# Designing a nanobody against L17A

The target is the eukaryotic protein L17A: MSSGAQGTKFRISLGLPTGALLNCADNTGARNLFIVAVKGSGTHLNRLPAASLGDMVMATVKKGKPELRKKILPCIVVRQAKPWRRKDGVFLYFEDNAGVIANPKGEMKGSAITGPVGKECADLWPRVASNSGVVV

The starting nanobody, numbered sequentially along its chain: QVQLQESGGGLVQPGGSLRLSCAASGLSIRNYAMSWYRQAPGKERELVATTSPGGRHTQYADSVKGRFTISRDNAKNTVSLQMNSLKPEDTAVYYCNLVIILRLGVDQYWGQGTQVTVSS

Predicted complex (target, then binder):
């Protein structure tokens, strides 16, 4: 869960542990992303660390351009397949799990996002929101 | 105080095998993904293999898939890389790596590296 606005958000069901795959939804040339680290990996001994929509994770590019596959990159989760509940009681889910490559400040490496972006993600990350065509 | 120490490198003929080991001290690796990188002379350091904290999920560079196997022993606080069917292209210094996500940033820890040389 990201910073600052946490008092205004429901907790989102955690669907993306280390080792999960994301489709890459940006236009960088990455096709999918392998999650290698999530926040809280070493801070909660009795909890399974996992990410959810709107979290920043560290990932490798499993398929994609060779130059992108040589390093571990920050990525932002833009879609989550595991259903989550919003404050109005509505459950939502996407058909896939997807992320976009970014820097630690949340500035995207790519310039466009394919497919919808969850509102929880867009609210947290202005640069993701500005590159989004559809926010759900 | 976190330290990573690689061992097991050496000179080997094409087609041979080596097993690298990385001993960690100053923290328990149980909750962290561990990775191996390599750097050949004049080239950028590149990711070779990654294993999840529990060891259930692994990823490999295309050039080493089917030949290299990453494994971990959390009780011994070690991660290993079994390298089979070695090729001259695998010649490099191999580094063990750990990545931690903090609230404000990312820390990476690296070992000193171990040289692997594959030549006839």
């Amino acid at each position: 869960m990201s910073s600052g606005a946490q008092g205004t958000k429901f907790r989102i069901s955690l669907g993306l542990p280390t080792g999960a795959l994301l489709n890459c939804a940006d236009n960088t040339g990455a096709r999918n992303l392998f999650i290698v680290a999530v926040k809280g990996s070493g801070t909660h001994l009795n909890r399974l660390p996992a990410a959810s929509l709107g979290d920043m994770v560290m990932a490798t590019v499993k398929k994609g351009k060779p130059e992108l596959r040589k390093k571990i990159l920050p990525c932002i989760v833009v879609r989550q397949a595991k259903p989550w509940r919003r404050k109005d009681g509505v459950f939502l889910y996407f058909e896939d799990n997807a992320g976009v490559i970014a820097n630690p400040k949340g500035e995207m490496k790519g310039s466009a996002i394919t497919g919808p972006v969850g509102k929880e993600c867009a609210d947290l990350w202005p640069r993701v929101a500005s590159n989004s065509g559809v926010v759900v | 105080q976190v330290q990573l120490q690689e061992s097991g490198g050496g000179l080997v003929q094409p087609g041979g095998s080596l097993r690298l080991s990385c001993a960690a001290s100053g923290l328990s690796i149980r909750n962290y993904a561990m990775s191996w990188y390599r750097q050949a002379p004049g080239k950028e350091r590149e990711l070779v293999a990654t294993t999840s904290p529990g060891g259930r999920h692994t990823q490999y560079a295309d050039s080493v898939k089917g030949r290299f196997t990453i494994s971990r022993d959390n009780a011994k606080n070690t991660v290993s890389l079994q390298m089979n069917s070695l090729k001259p292209e695998d010649t490099a210094v191999y580094y063990c790596n750990l990545v931690i996500i903090l609230r404000l940033g990312v820390d990476q820890y690296w070992g000193q590296g171990t040289q692997v040389t594959v030549s006839s």

All the structures and outcomes here are computed from models of the binding interface, not measured.

## CDR loops along the target's strands

What does Thr58Trp do in the nanobody's CDR2? Predicted affinity stays about level, so the starting design remains the running best. Thr58 has no consistent contact with L17A, and the much larger tryptophan only grazes the target's Phe34 and Lys62. The added ring seems to find little surface to bury.

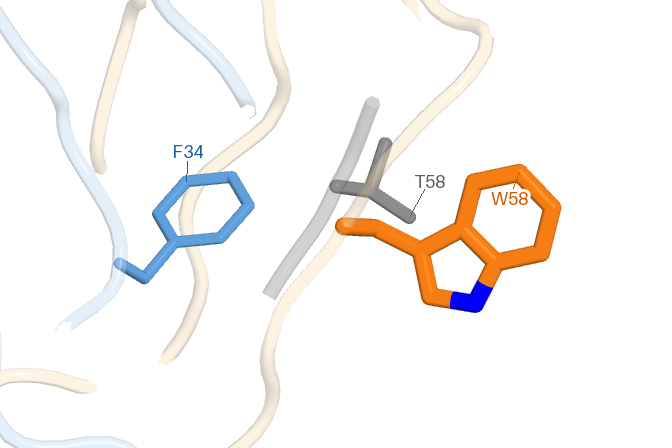
Thr58Trp near the target's Phe34, with the old side chain in gray, the new one in orange and the target in blue. Throughout, dashed lines are the polar contacts of just the one model drawn; some don't hold up in repeat predictions, and the text doesn't count them.

How do His57Glu in CDR2 and Ile101Val and Val106Asn in CDR3 fare together? They roughly match the running best in silico and are not kept. Glu57 holds on to the target's Phe34, loses Gly19 and forms a salt bridge with Lys62. Val101 gains a backbone hydrogen bond to the target's Gly40 but no longer reaches Val57 or Met58, and polar Asn106 only brushes that methionine, where valine rests against it. Polar gains may be offsetting hydrophobic losses.

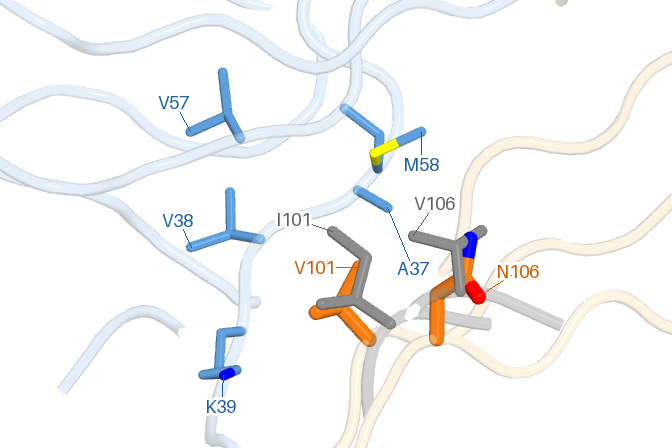
Ile101Val and Val106Asn with the target's Ala37, Val38, Lys39, Val57 and Met58.

What about Ser52Arg in CDR2? This design underperforms in silico. The small serine lightly touches the target's Thr18, whereas with arginine the nanobody cannot be placed reliably on L17A. A long, charged side chain may be hard to fit here, though there are no trustworthy new contacts to confirm it.

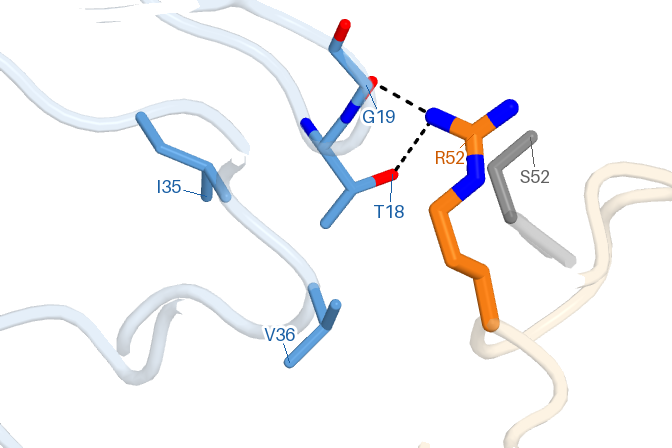
Ser52Arg with the target's Thr18, Gly19, Ile35 and Val36.

What happens when Thr58Ser joins the CDR3 changes Val99Ala and Ile101Tyr? Predicted affinity falls sharply, and the modelled complex becomes uncertain. In the running best, Val99 and Ile101 both lie against the target's Met58, and Ile101 also covers Ala37 through Lys39 and Val57. Alanine could leave a gap and tyrosine could crowd the patch, but the effects cannot be separated.

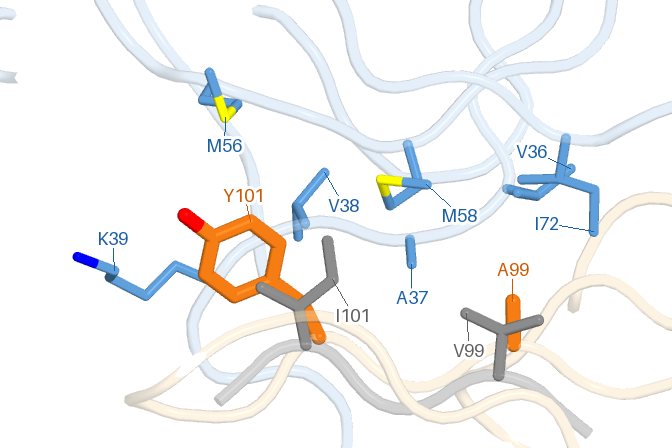
Ile101Tyr and Val99Ala with the target's Val36 through Lys39, Met56, Met58 and Ile72.

Where do Tyr32Arg and Ser35Gly in CDR1, plus Val106Leu, lead? The design underperforms by a wide margin in silico. Before the changes, Tyr32 rests on the target's Gly42, Ser35 skims Ile72 and Val106 meets Met58. Afterward no dependable binding arrangement emerges. The lost aromatic ring, the more flexible backbone and the longer leucine are all possible causes.

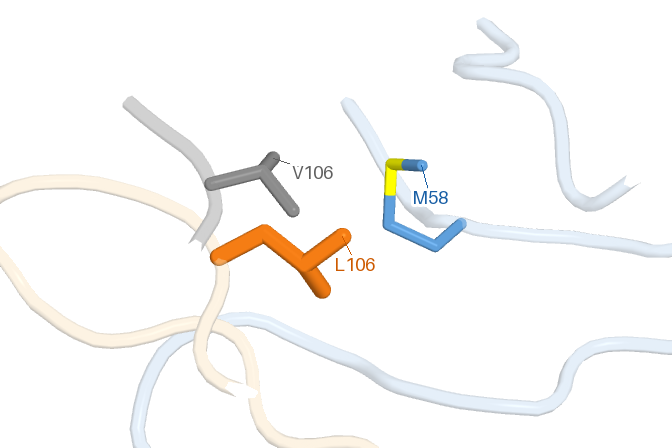
Val106Leu with the target's Met58.

And Asn31His in CDR1, combined with Ser52Leu and Ile101Gln? Predicted affinity falls, leaving the starting design as the running best. There, Asn31 leans on the target's Ser41, Ser52 sits by Thr18 and Ile101 covers the patch around Met58. Polar glutamine plausibly suits that largely hydrophobic patch less well, but the new model is too uncertain to single out any change.

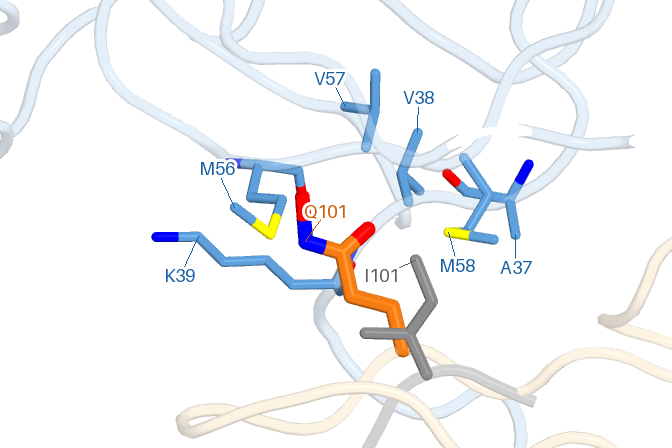
Ile101Gln with the target's Ala37 through Lys39 and Met56 through Met58.

## CDR2 beside the target's Gly19 and Phe34

What does His57Glu do alone? It outperforms the starting design in silico and becomes the running best. Glutamate lies against the target's Gly19 and Phe34 just as histidine does. Elsewhere, the nanobody's Thr50 gains contact with Phe34, and its Val99 with the target's Ala37. The earlier salt bridge to Lys62 does not appear, so a subtly closer fit is a more likely explanation than a direct charge pair.

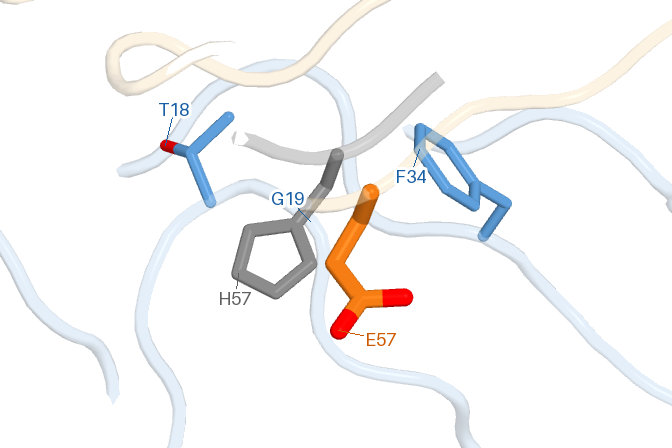
His57Glu with the target's Thr18, Gly19 and Phe34.

How does Ser52Arg behave with Glu57 in place? Predicted affinity falls steeply. Serine just reaches the target's Thr18 and Gly19, and arginine again leaves the nanobody without a reliable placement. A loss in both backgrounds strengthens the inference that this spot accommodates arginine poorly.

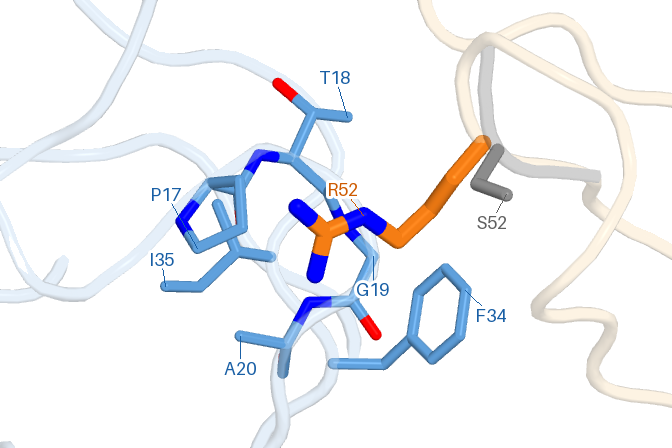
Ser52Arg, overlaid on the earlier design's pose, with the target's Pro17 through Ala20, Phe34 and Ile35.

What comes of Ser52Phe and Glu57Ser, with Leu102Val in CDR3? The combination underperforms in silico. Phe52 settles against the target's Gly19, Phe34 and Val36, and the nanobody's Leu47 gains contact with Lys70. However, the short Ser57 loses Gly19 and only grazes Phe34, which the nanobody's Thr50 also leaves. Neither residue at 102 engages L17A consistently. The losses around Phe34 may outweigh what the new ring adds.

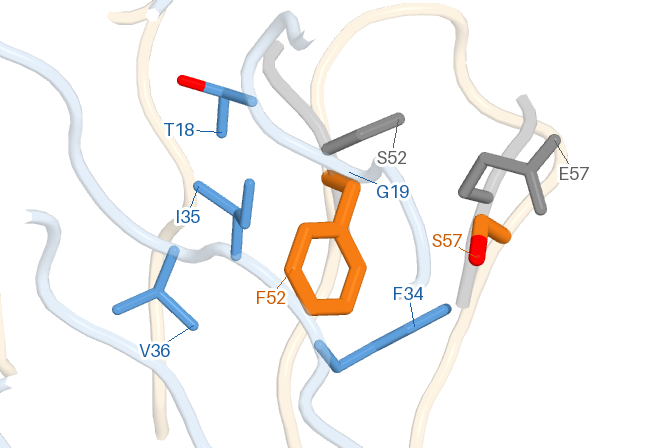
Ser52Phe and Glu57Ser with the target's Thr18, Gly19 and Phe34 through Val36.

What if Thr50Ala in CDR2 is combined with Leu102Ile and Val106Thr? Predicted affinity falls, so His57Glu is still the only change carried forward. Alanine retains just a trace of Thr50's contact with the target's Phe34, and position 102 stays disengaged. Thr106 still meets the target's Met58, but brings a hydroxyl to a hydrophobic partner. Either the shorter Ala50 or the more polar Thr106 could be costly, despite a new hydrogen bond from the nanobody's Tyr32 to the target's Gly42 backbone.

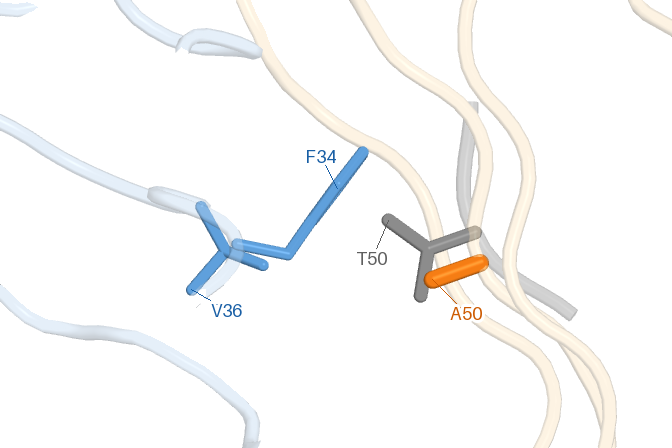
Thr50Ala with the target's Phe34 and Val36.

## The target's Met58 patch and its surroundings

How does the interface respond to Ala33His in CDR1, with Val99Trp and Ile101Leu? Predicted affinity rises sharply, and all three changes enter the running best. Trp99 keeps valine's contacts with the target's Ala37 and Met58 and extends to Ile72. Leu101 trades the target's Ala37 for Met56, while His33 only brushes Val36 and Ala37, where alanine sits against Val36.

The whole nanobody also shifts. In its framework, Glu44 forms a salt bridge with the target's Lys71, Leu47 moves from Thr60 to Ile72, and Tyr37 exchanges packing against Ile72 for a hydrogen bond to that residue's backbone. Thr50 leaves the target's Phe34. A broad tryptophan ring spanning hydrophobic residues is an appealing explanation, but no design tests it alone.

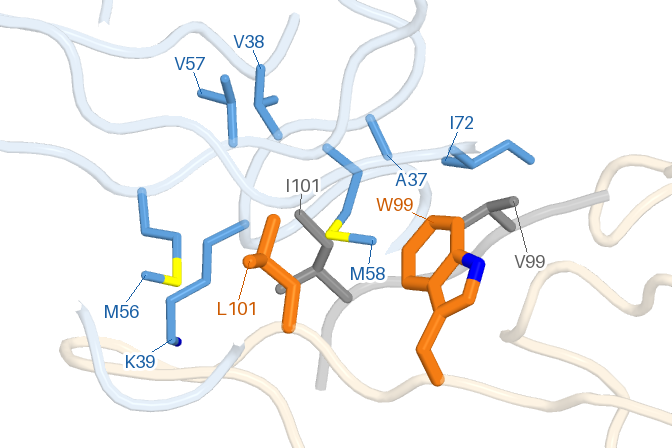
Ile101Leu and Val99Trp with the target's Ala37 through Lys39, Met56 through Met58 and Ile72.

What does the reversal Glu57His do in this arrangement? Predicted affinity is essentially unchanged, and the running best keeps Glu57. Neither side chain now has a lasting contact with L17A, which suggests that glutamate's earlier advantage depends on how the nanobody sits.

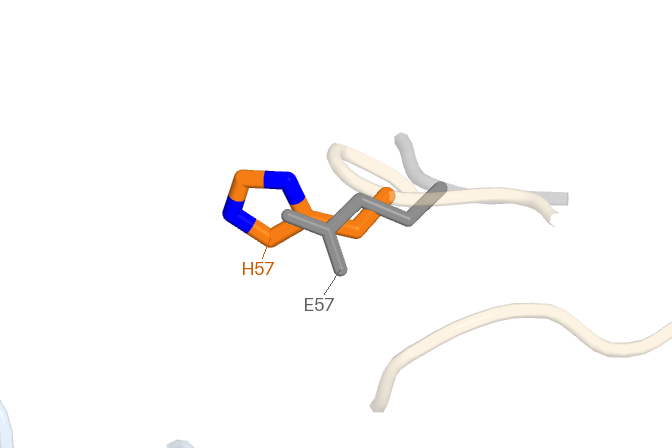
Glu57His, with no target residue near enough to be drawn.

And when Glu57His comes with Asn31Arg and Leu101Ile? This design outperforms in silico and takes over as the running best. Arg31 lightly touches the target's loop from Ser41 to His44, which Asn31 does not steadily reach in this arrangement. Ile101 regains the target's Ala37 and gives up Met56 and Val57, and the nanobody's His33 settles onto Val36. Position 57 remains out of contact and is neutral when changed alone, so the gain probably comes from position 31, position 101 or both.

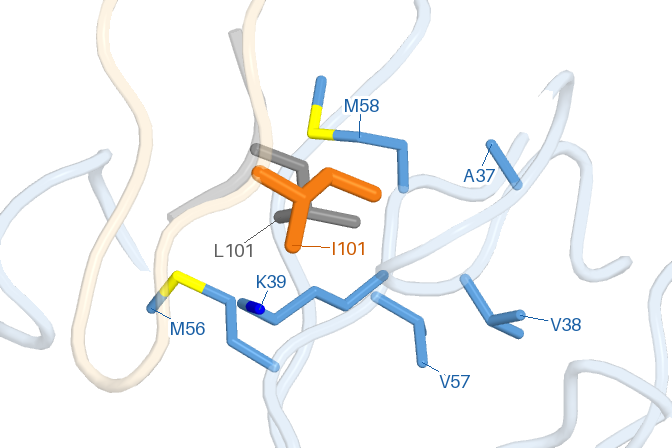
Leu101Ile with the target's Ala37 through Lys39 and Met56 through Met58.

## CDR1 and the middle of CDR3

What is the effect of Arg103Ile in CDR3? Predicted affinity falls. Arginine makes glancing contact with the target's Gly7, Thr8, Lys39 and Trp125, whereas isoleucine rests more firmly on Lys39 alone. The reach or polarity of arginine may be worth more here than close packing against the lysine.

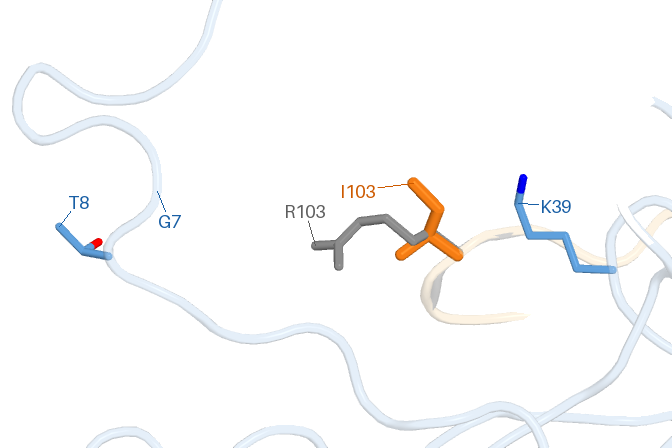
Arg103Ile with the target's Gly7, Thr8 and Lys39.

How does His33Leu compare? It about ties the running best in silico, so His33 stays. Leucine keeps the target's Val36 and adds Ala37, Met58 and Ile72, while the nanobody's Pro53 and His57 also gain contacts. But the framework loses its hydrogen bond to the target's Ile72, its salt bridge to Lys71 and the packing of Glu46 against Lys70. Gains in the loops appear to be cancelled by losses in the framework.

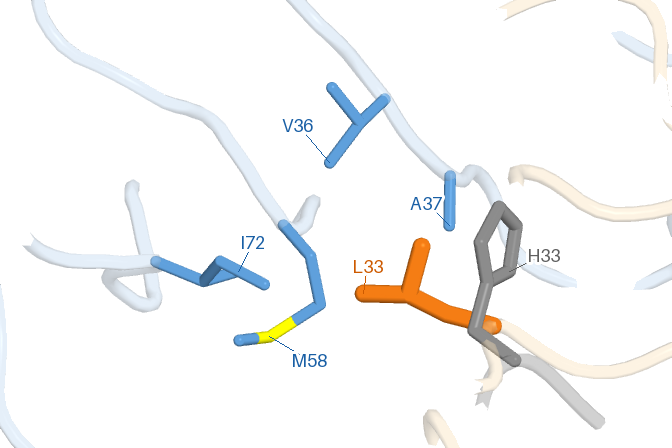
His33Leu with the target's Val36, Ala37, Met58 and Ile72.

What do Arg31Val, Thr50Gln and Leu102Glu do together? They underperform heavily in silico. Val31 loses arginine's light hold on the target's Ser41 to His44 loop. Gln50 lies on the target's Ile72, as threonine now does, and Glu102 grazes Lys39, as leucine does. Elsewhere, the nanobody's His33 gains the target's Ala37, but its Leu104 loses Leu124. These modest differences do not fully explain so large a drop.

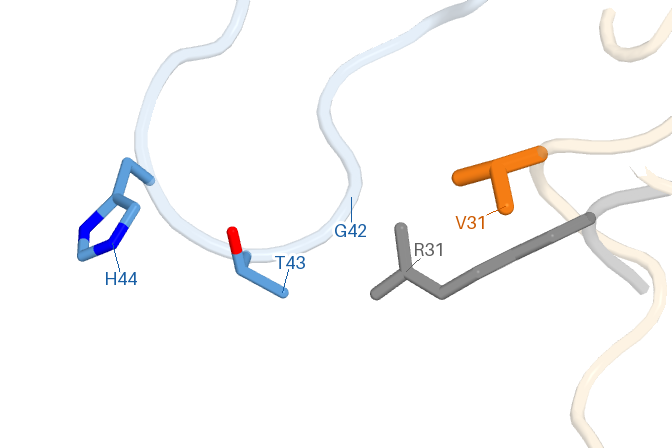
Arg31Val with the target's Gly42, Thr43 and His44.

## The whole interface

The best design overall comes from combining Asn31Arg, Glu57His and Leu101Ile, and it far outperforms the start in silico. Since positions 57 and 101 return to their original residues, its net changes are Asn31Arg, Ala33His and Val99Trp.

Its sequence is: QVQLQESGGGLVQPGGSLRLSCAASGLSIRRYHMSWYRQAPGKERELVATTSPGGRHTQYADSVKGRFTISRDNAKNTVSLQMNSLKPEDTAVYYCNLWIILRLGVDQYWGQGTQVTVSS

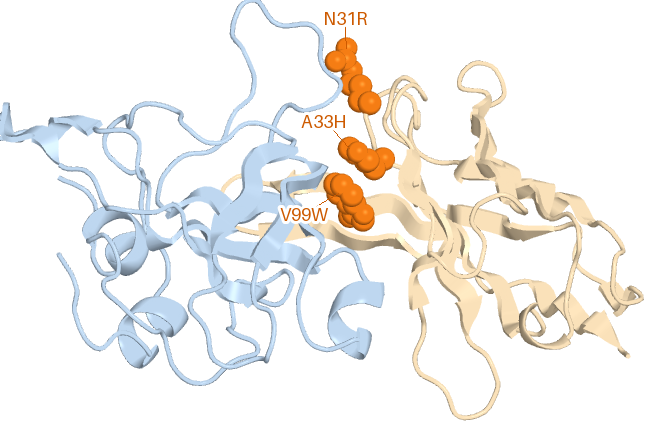
The final complex, with L17A in pale blue, the nanobody in pale orange and the side chains that differ from the start as orange spheres.

The predictions favor a hydrophobic CDR3 gathered around the target's Met58. In the confidently modelled final complex, the nanobody's large aromatic Trp99 spans Ala37, Met58 and Ile72, and its branched Ile101 covers Ala37 through Lys39 as well as Met58. Its compact Val106 meets the target's Met56, Met58, Pro74 and Pro104, with a backbone hydrogen bond to Pro104, while its Leu104 lies against Leu124 and Trp125.

Around that center, the favored design has acidic framework residues, Glu44 and Glu46, paired with the target's Lys71 and Lys70. The nanobody's Tyr37 and Leu47 form hydrogen bonds to the target backbone nearby, and its Leu47 and Thr50 rest on Ile72. Pro53 meets the target's Gly42, and either histidine or leucine at position 33 serves against Val36. Long, polar arginines at 31 and 103 seem useful despite their light contacts, with more direct evidence for 103.

The predictions disfavor arginine at nanobody position 52 and isoleucine at 103. Alanine at 99, tyrosine or glutamine at 101, and replacements for Thr50 also look risky, though they appear only alongside other changes. Above all, the predictions favor covering the target's hydrophobic patch while keeping the framework's polar contacts beside it.